Reading a nanobody interface with a CinA family protein

An arginine projects from a helix of the target, a CinA family protein, into the reach of a nanobody's CDR3 loop. It belongs to a surface rich in positive charge, bordered by a strand that offers backbone hydrogen bonds and hydrophobic side chains.

Target sequence: MLKKNKIKVAVAESCTGGLISYNLTKISGASKYFMTGIVSYSNKSKIELLKVRQRTLTKYGSVSPETCKEMCKNLLKITKSNIAISVTGVAGPDGGTKKKPIGLVYIGICSKKNLEIIKFNFNKKDSIIKKKLFPHISRGID

Starting nanobody sequence: QVQLQESGGGLVQAGGSLRLSCAASGSDVSIYEMGWYRQAPGKQREFVAISDPDIKGYAGSVKGRFTISRDNAKNTVYLQMNSLEPEDTAVYYCNVDTRTEDYWGQGTQVTVSA

Folding the sequences together gives this model.
Amino acid sequence: MLKKNKIKVAVAESCTGGLISYNLTKISGASKYFMTGIVSYSNKSKIELLKVRQRTLTKYGSVSPETCKEMCKNLLKITKSNIAISVTGVAGPDGGTKKKPIGLVYIGICSKKNLEIIKFNFNKKDSIIKKKLFPHISRGID
Amino acid sequence: QVQLQESGGGLVQAGGSLRLSCAASGSDVSIYEMGWYRQAPGKQREFVAISDPDIKGYAGSVKGRFTISRDNAKNTVYLQMNSLEPEDTAVYYCNVDTRTEDYWGQGTQVTVSA
């Protein structure tokens, strides 16, 4: 997966609460590829730690492709990693709306010249969402 | 103030190609992030592609099929759409993010028939 020499990965999480970073670091040899995991659960932390613009959060919300894009683009620059991954979504059990229901998740994958934003709609409880995201992240990195 | 005019939409069969153009006027936009979004009837607007000086980005659903590019001499951004699918049917909007404001075009219709 990410065991090749010289590829460094950073992760910015929100709704997953550290689960992505945990799963990446429990793999033998994780220190060869894993640099940083940041859990930016609040909007304030997204602004202060990840330099997400207040305007983006006000206009599009924390669960949006625009916020997800800024999280991973900025994480890549801040950490000087080769790949930055961002995850933001509505984990529940509360907080969903009709436009942004519980289970809506965006994943950003960013490298020096490329960005991909992947949308998921999981109609499941919080713990199931966290456990099911990891395979999709691995596939997107490829 | 920036004004954006999209063109190049139309009807195409699945598997076909279209090239959208977005011409900007009122200000030089070469240093700003420009992007494409789309909205199908009854659905929310969704991100399609961005171009800024350092990076090009795509939604996963269009990666490998769509390519964003710029011609700074013409103050214009393009979206080359290949291998079109019926699910790509939407009004496509151009956007410029000037760091302080967003500007949007009126959109161009793309219809992909089976």

The structures and binding effects described here are computed estimates that only experiments could confirm. Residues are numbered sequentially along each chain, not by an antibody scheme.

That arginine is target Arg55. In the starting model, binder Asp97 forms salt bridges with it and target Arg53, while binder Asp102 pairs with it and target Lys59. Binder Glu33 and Asp52 meet other target lysines, and the backbone of binder Lys56, Tyr58 and Gly60 hydrogen-bonds to the target strand at Leu115 and Ile117. Each variant is compared with the parent, meaning the best design so far.

1. The D97W variant is predicted to bind the target far less strongly than the parent. Binder Asp97 pairs with target Arg53 and Arg55, whereas the tryptophan variant cannot be placed reliably on the target. A bulky, neutral ring probably makes a poor substitute for a compact carboxylate beside these arginines. The starting design remains the parent.

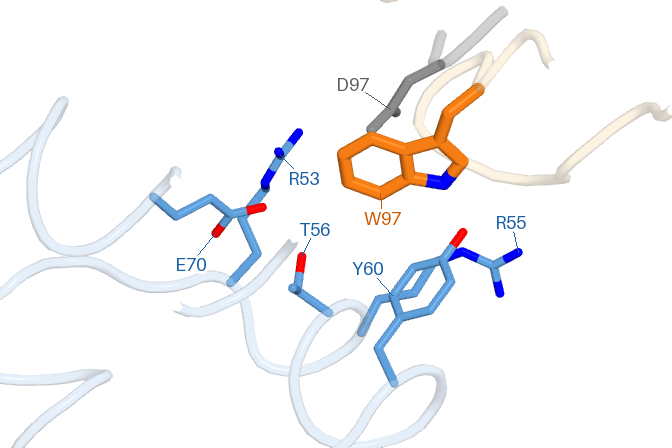
D97W is shown near target Arg53, Arg55 and Tyr60, with the old side chain gray, the new one orange and target residues blue. These views use one predicted model apiece and draw its polar contacts as dashes; some don't hold up in repeat predictions, and the text doesn't count them.

2. The combination of I55G, K56V, T100S and D102I is expected to be highly detrimental to binding. In the parent, binder Ile55 rests against target Lys73 and Lys113 through Leu115, and binder Asp102 engages target Arg55, Lys59 and Tyr60. Binder Lys56 bonds through its backbone, and Thr100 makes little contact. No dependable complex emerges. Lost packing and charge pairing are plausible causes, but their effects cannot be separated, and the set is dropped.

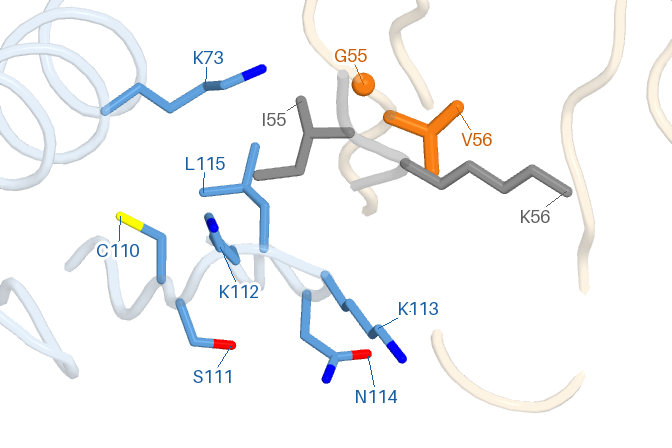
I55G and K56V are shown with target Lys73 and the stretch from Cys110 to Leu115.

3. G57R yields a much looser binder in the prediction and is not kept. Binder Gly57 only grazes target Leu115, yet arginine leaves the binding arrangement uncertain. Because this glycine lies between residues that bond to the target strand, its small size or unusual backbone freedom may be what lets CDR2 lie in place.

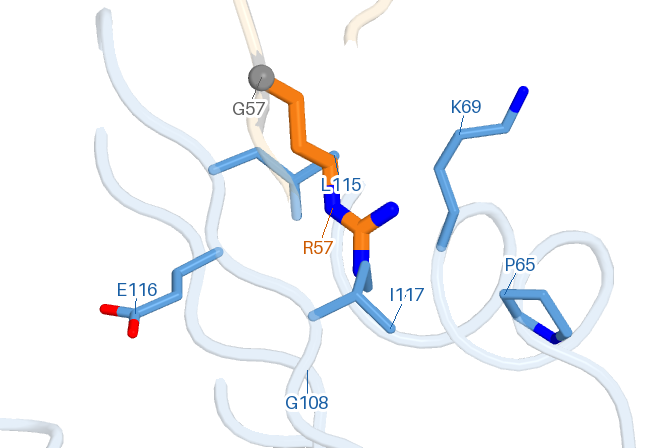
G57R is laid onto the parent's pose near target Pro65, Lys69, Leu115 and Ile117.

4. The binder is changed by E33Y, and what follows is a large predicted impairment. Binder Glu33, in CDR1, forms salt bridges with target Lys69 and Lys73; the tyrosine variant has no trustworthy placement. Tyrosine can hydrogen-bond, but it lacks the negative charge that presumably suits these lysines. Glu33 stays.

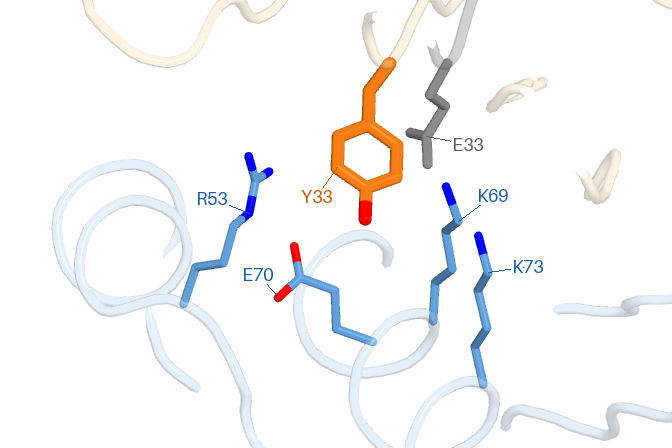
E33Y is shown beside target Lys69, Glu70 and Lys73.

5. Given D97E, the variant is expected to fall short of the parent in binding. Binder Asp97 pairs with target Arg53 and Arg55, but the glutamate model is too uncertain to assign new contacts. Since the replacement keeps the charge and adds only a methylene group, the position of the carboxylate seems to matter too. The parent stands.

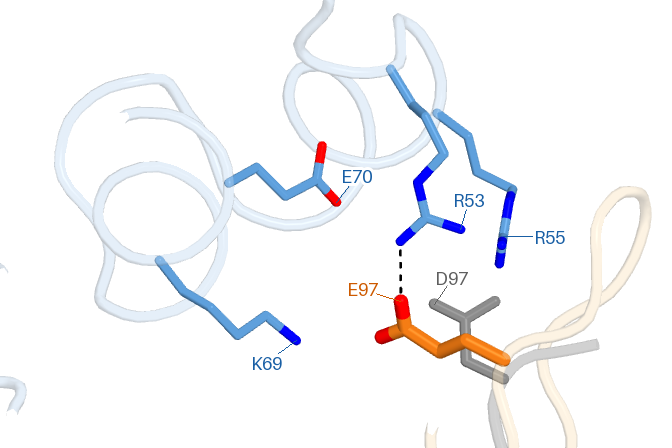
D97E is shown with target Arg53, Arg55, Lys69 and Glu70.

6. It seems from the modelling that the I55M variant binds far more strongly than the parent. In CDR2, binder Ile55 lies against target Lys73, Lys113, Asn114 and Leu115. Methionine keeps the lysine contacts and trades the others for target Cys110. Its longer, unbranched side chain may slip between the lysines' hydrocarbon stems to reach the cysteine. I55M is carried forward.

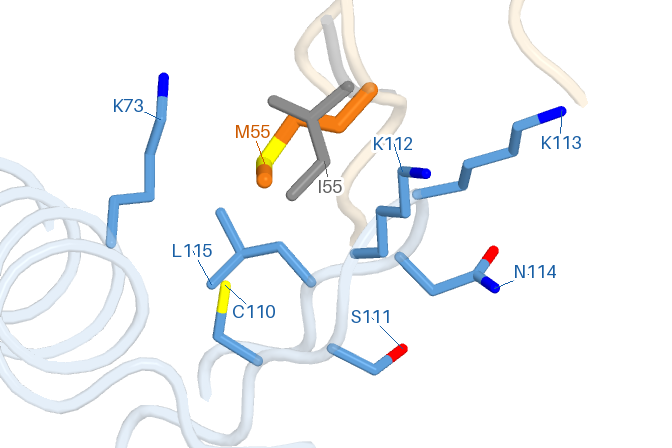
I55M is shown among target Lys73, Cys110, Lys113 and Leu115.

7. D102E is predicted to be beneficial for binding relative to the parent. Binder Asp102, in CDR3, forms salt bridges with target Arg55 and Lys59 and a hydrogen bond with target Tyr60. Glutamate gives up the Arg55 bridge, keeps the rest and also settles against Tyr60. The extra length may provide a better fit along that ring. This variant becomes the parent.

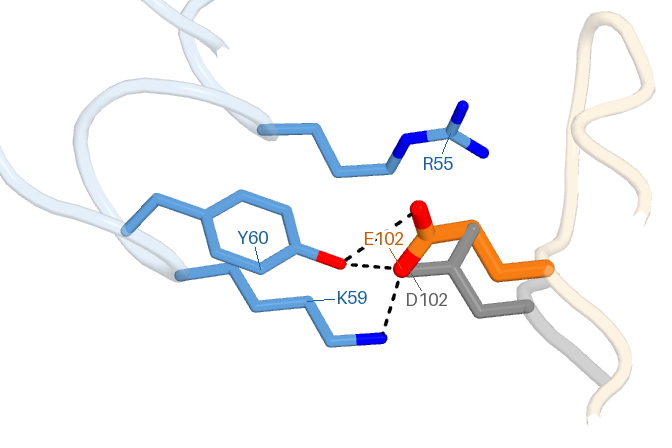
D102E is shown with target Arg55, Lys59 and Tyr60.

8. Applied together, I50V, D54E, R99N and E102T yield a tighter predicted binder. In CDR3, Arg99 scarcely meets target Arg53 and Arg55, whereas Asn99 hydrogen-bonds to the former and, through its backbone, to the latter. Binder Thr102 exchanges glutamate's salt bridge and tyrosine contacts for hydrogen bonds to target Arg55 and Lys59. In CDR2, Val50 loses most of isoleucine's packing against target Lys69 and Leu115, and position 54 stays peripheral. Binder Tyr37 also gains contact with target Glu66. Removing a positive charge near the target's arginines may help, although no replacement can be credited alone. All four are carried forward.

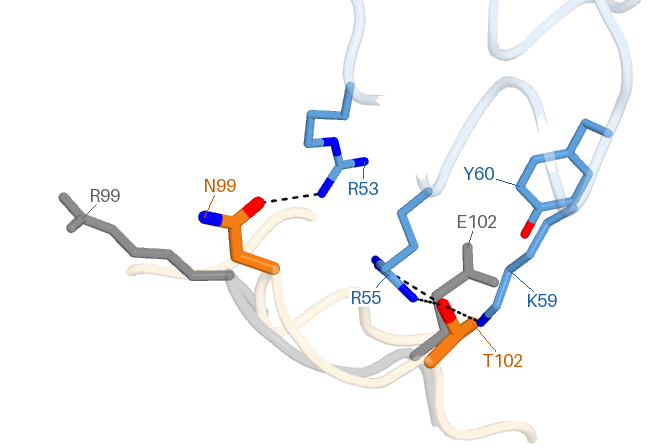
E102T and R99N are shown with target Arg53, Arg55, Lys59 and Tyr60.

9. The replacement K56R has essentially no net effect on computed binding. With either side chain, binder position 56 makes backbone hydrogen bonds to target Lys113 and Leu115. Exchanging one long, positive side chain for another probably leaves this main-chain pairing undisturbed. The parent keeps Lys56.

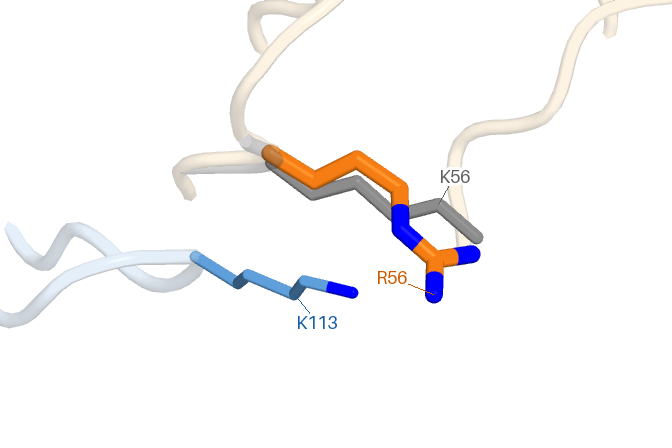
K56R is shown next to target Lys113.

10. Given E101Y, the variant is expected to roughly equal the parent in binding. Binder Glu101, in CDR3, only brushes target Arg55, while Tyr101 makes a backbone hydrogen bond to it. That bond does not involve the new ring and brings no evident gain, so the replacement is not adopted.

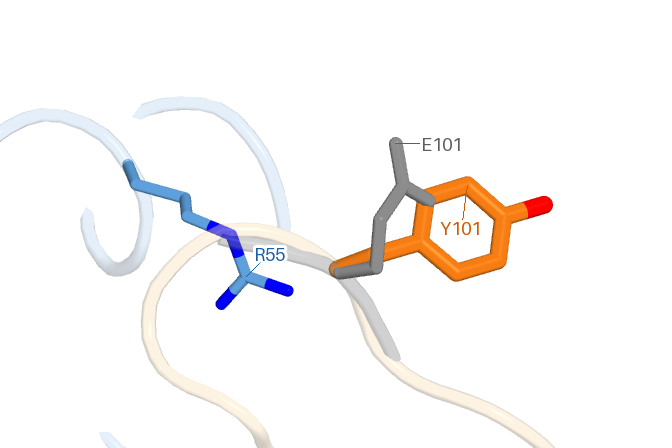
E101Y is shown next to target Arg55.

11. The E33L variant is modelled as binding far less strongly than the parent. Binder Glu33 pairs with target Lys69 and Lys73, and with leucine no reliable complex is found. An aromatic and an aliphatic replacement have now both fared badly, which suggests that hydrophobic bulk cannot stand in for the charge. Glu33 is retained.

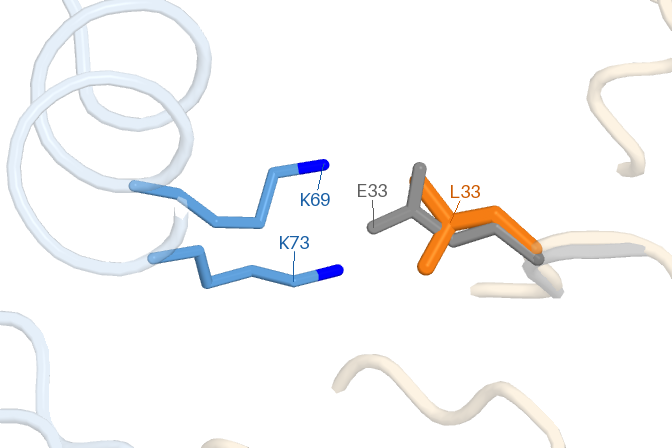
E33L is laid onto the parent's pose beside target Lys69 and Lys73.

12. Together, M55G, K56V, Y58P and E101G are predicted to be severely detrimental to binding. Glycine removes the binder Met55 side chain, which in this parent touches target Lys73, Cys110, Lys113 and Leu115. Binder Lys56 and Tyr58 pair with the target strand, and proline lacks the amide hydrogen that such pairing uses. Either change could matter more than losing the light contact of binder Glu101, but the variant's placement is unresolved. None is kept.

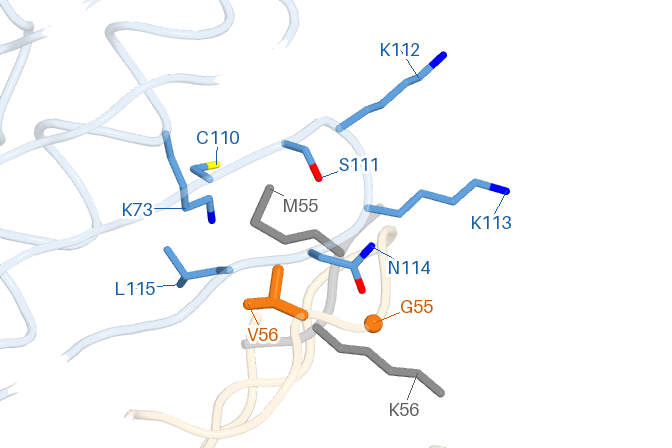
M55G and K56V are laid onto the parent's pose near target Lys73, Cys110, Lys113 and Leu115.

13. D97E, applied to the present parent, yields a looser predicted binder. Binder Glu97 keeps the salt bridge to target Arg55 and gains a hydrogen bond to target Tyr60, but lets go of target Arg53. Elsewhere, binder Asn99 loses its bonds to those arginines, and binder Glu33 loses its bridge to target Lys73. The longer acid appears to unsettle the surrounding network, so Asp97 stays.

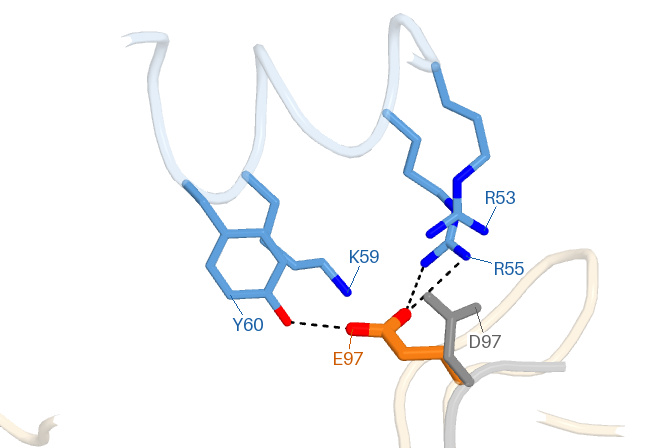
D97E is shown with target Arg53, Arg55, Lys59 and Tyr60.

14. The binder is changed by V50P, M55W, Y58M and N99S, and a large impairment of binding is predicted. The parent has close packing at Met55, strand pairing at Tyr58, bonds from Asn99 to the target's arginines and only slight contact at Val50. The variant gives no credible arrangement for comparison. Tryptophan may be too bulky near target Cys110, or proline may distort the start of CDR2, but the cause is not isolated. The parent is unchanged.

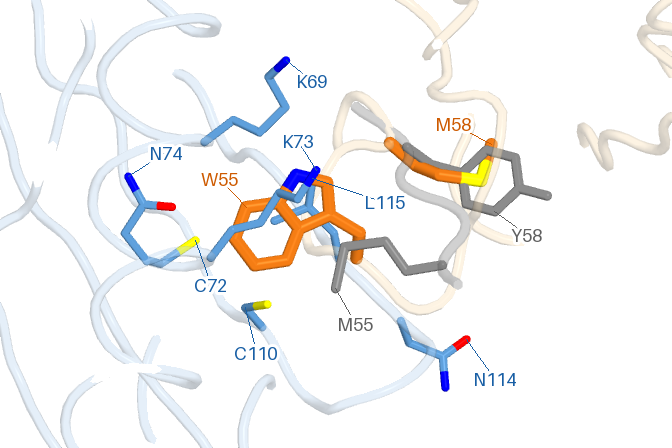
M55W and Y58M are laid onto the parent's pose near target Lys69, Lys73, Cys110 and Leu115.

15. Given A59P, the variant is expected to fall far short of the parent in binding. Alanine and proline at this CDR2 position both just skim target Ile117, so the contacts do not explain the result. Proline might strain the backbone between binder Tyr58 and Gly60, which bond to the target strand. Ala59 is retained.

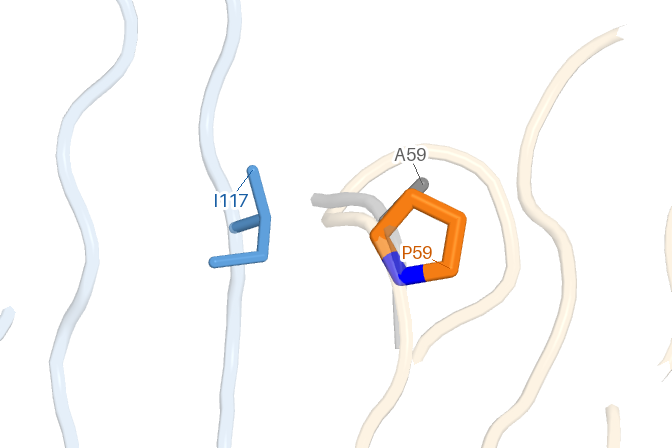
A59P is shown beside target Ile117.

16. The E101N variant seems, by prediction, to bind about as strongly as the parent. Binder Asn101, like the glutamate before it, has only glancing contact with target Arg55. With glutamate, tyrosine and asparagine performing alike, this side chain probably contributes little. The parent keeps Glu101.

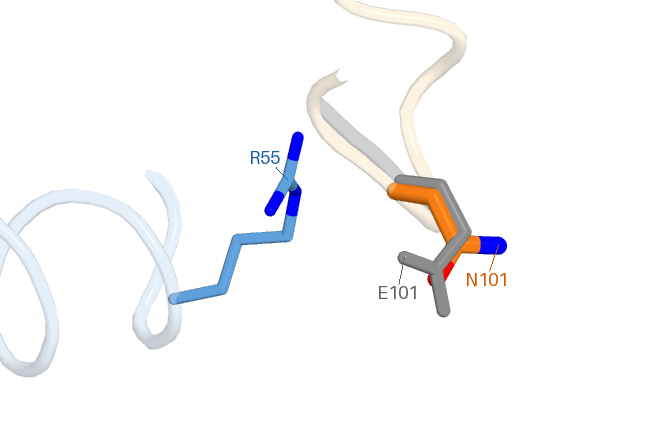
E101N is shown beside target Arg55.

17. The set K56M, G57S, Y58L and D97H is expected to be strongly detrimental to binding. It alters the CDR2 segment lying along target Leu115 and Ile117 and removes the binder carboxylate that pairs with target Arg53 and Arg55. No new contacts can be assigned with confidence. Losing Asp97 is a reasonable suspect, given its single replacements, though the CDR2 changes may contribute. The set is discarded.

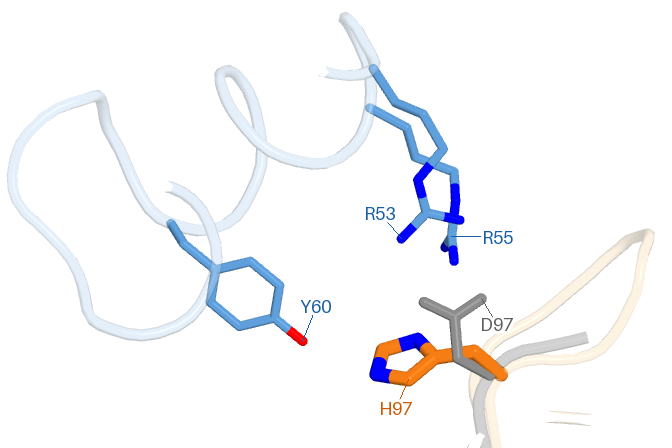
D97H is laid onto the parent's pose near target Arg53, Arg55 and Tyr60.

18. Applied together, E54D, K56I, G57R and Y58D yield a much looser predicted binder. In the parent, Glu54 and Gly57 touch the target lightly, while Lys56 and Tyr58 bond to its backbone; the variant finds no convincing position. G57R was very damaging alone in the starting design and may be so here, but its share is unknown. None of these is carried forward.

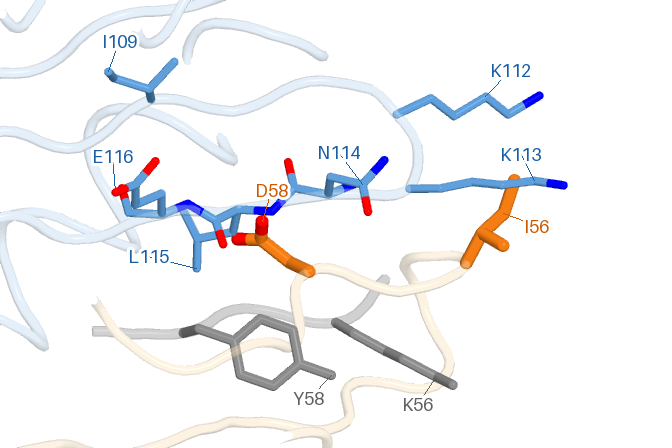
K56I and Y58D are laid onto the parent's pose along target Lys112 to Glu116.

The best design overall is variant 8, which differs from the start by I50V, D54E, I55M, R99N and D102T. It is predicted to bind far better than the starting nanobody, and its interface is modelled with confidence.

Final sequence: QVQLQESGGGLVQAGGSLRLSCAASGSDVSIYEMGWYRQAPGKQREFVAVSDPEMKGYAGSVKGRFTISRDNAKNTVYLQMNSLEPEDTAVYYCNVDTNTETYWGQGTQVTVSA

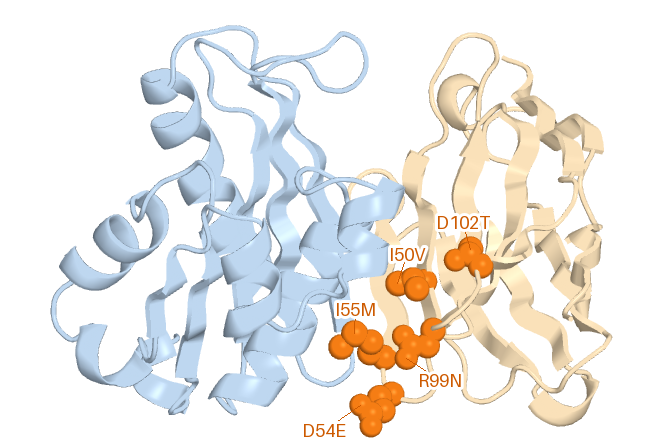
The whole final complex is shown with the target pale blue, the binder pale orange and the side chains that differ from the start as orange spheres.

Against this target, the predictions favor well-placed acids facing the basic surface: binder Glu33 for target Lys69 and Lys73, and the short Asp97 for target Arg53 and Arg55. Not every nearby position needs a charge. The best design uses small hydrogen-bonding side chains at binder Asn99 and Thr102, although these arrived as part of a group, and binder position 101 tolerates varied side chains.

In CDR2, the predictions favor a flexible, hydrophobic methionine at position 55, reaching target Cys110, followed by a backbone that can pair with the target strand through binder positions 56, 58 and 60. Binder Tyr37, Gln44, Phe47, Asp52 and Lys63 add modelled contacts, but their importance is untested. The changes to avoid are replacing the acids at binder positions 33 and 97 with bulky neutral residues, lengthening Asp97, and putting arginine at position 57 or proline at position 59, where even residues with little direct contact appear to support the strand pairing.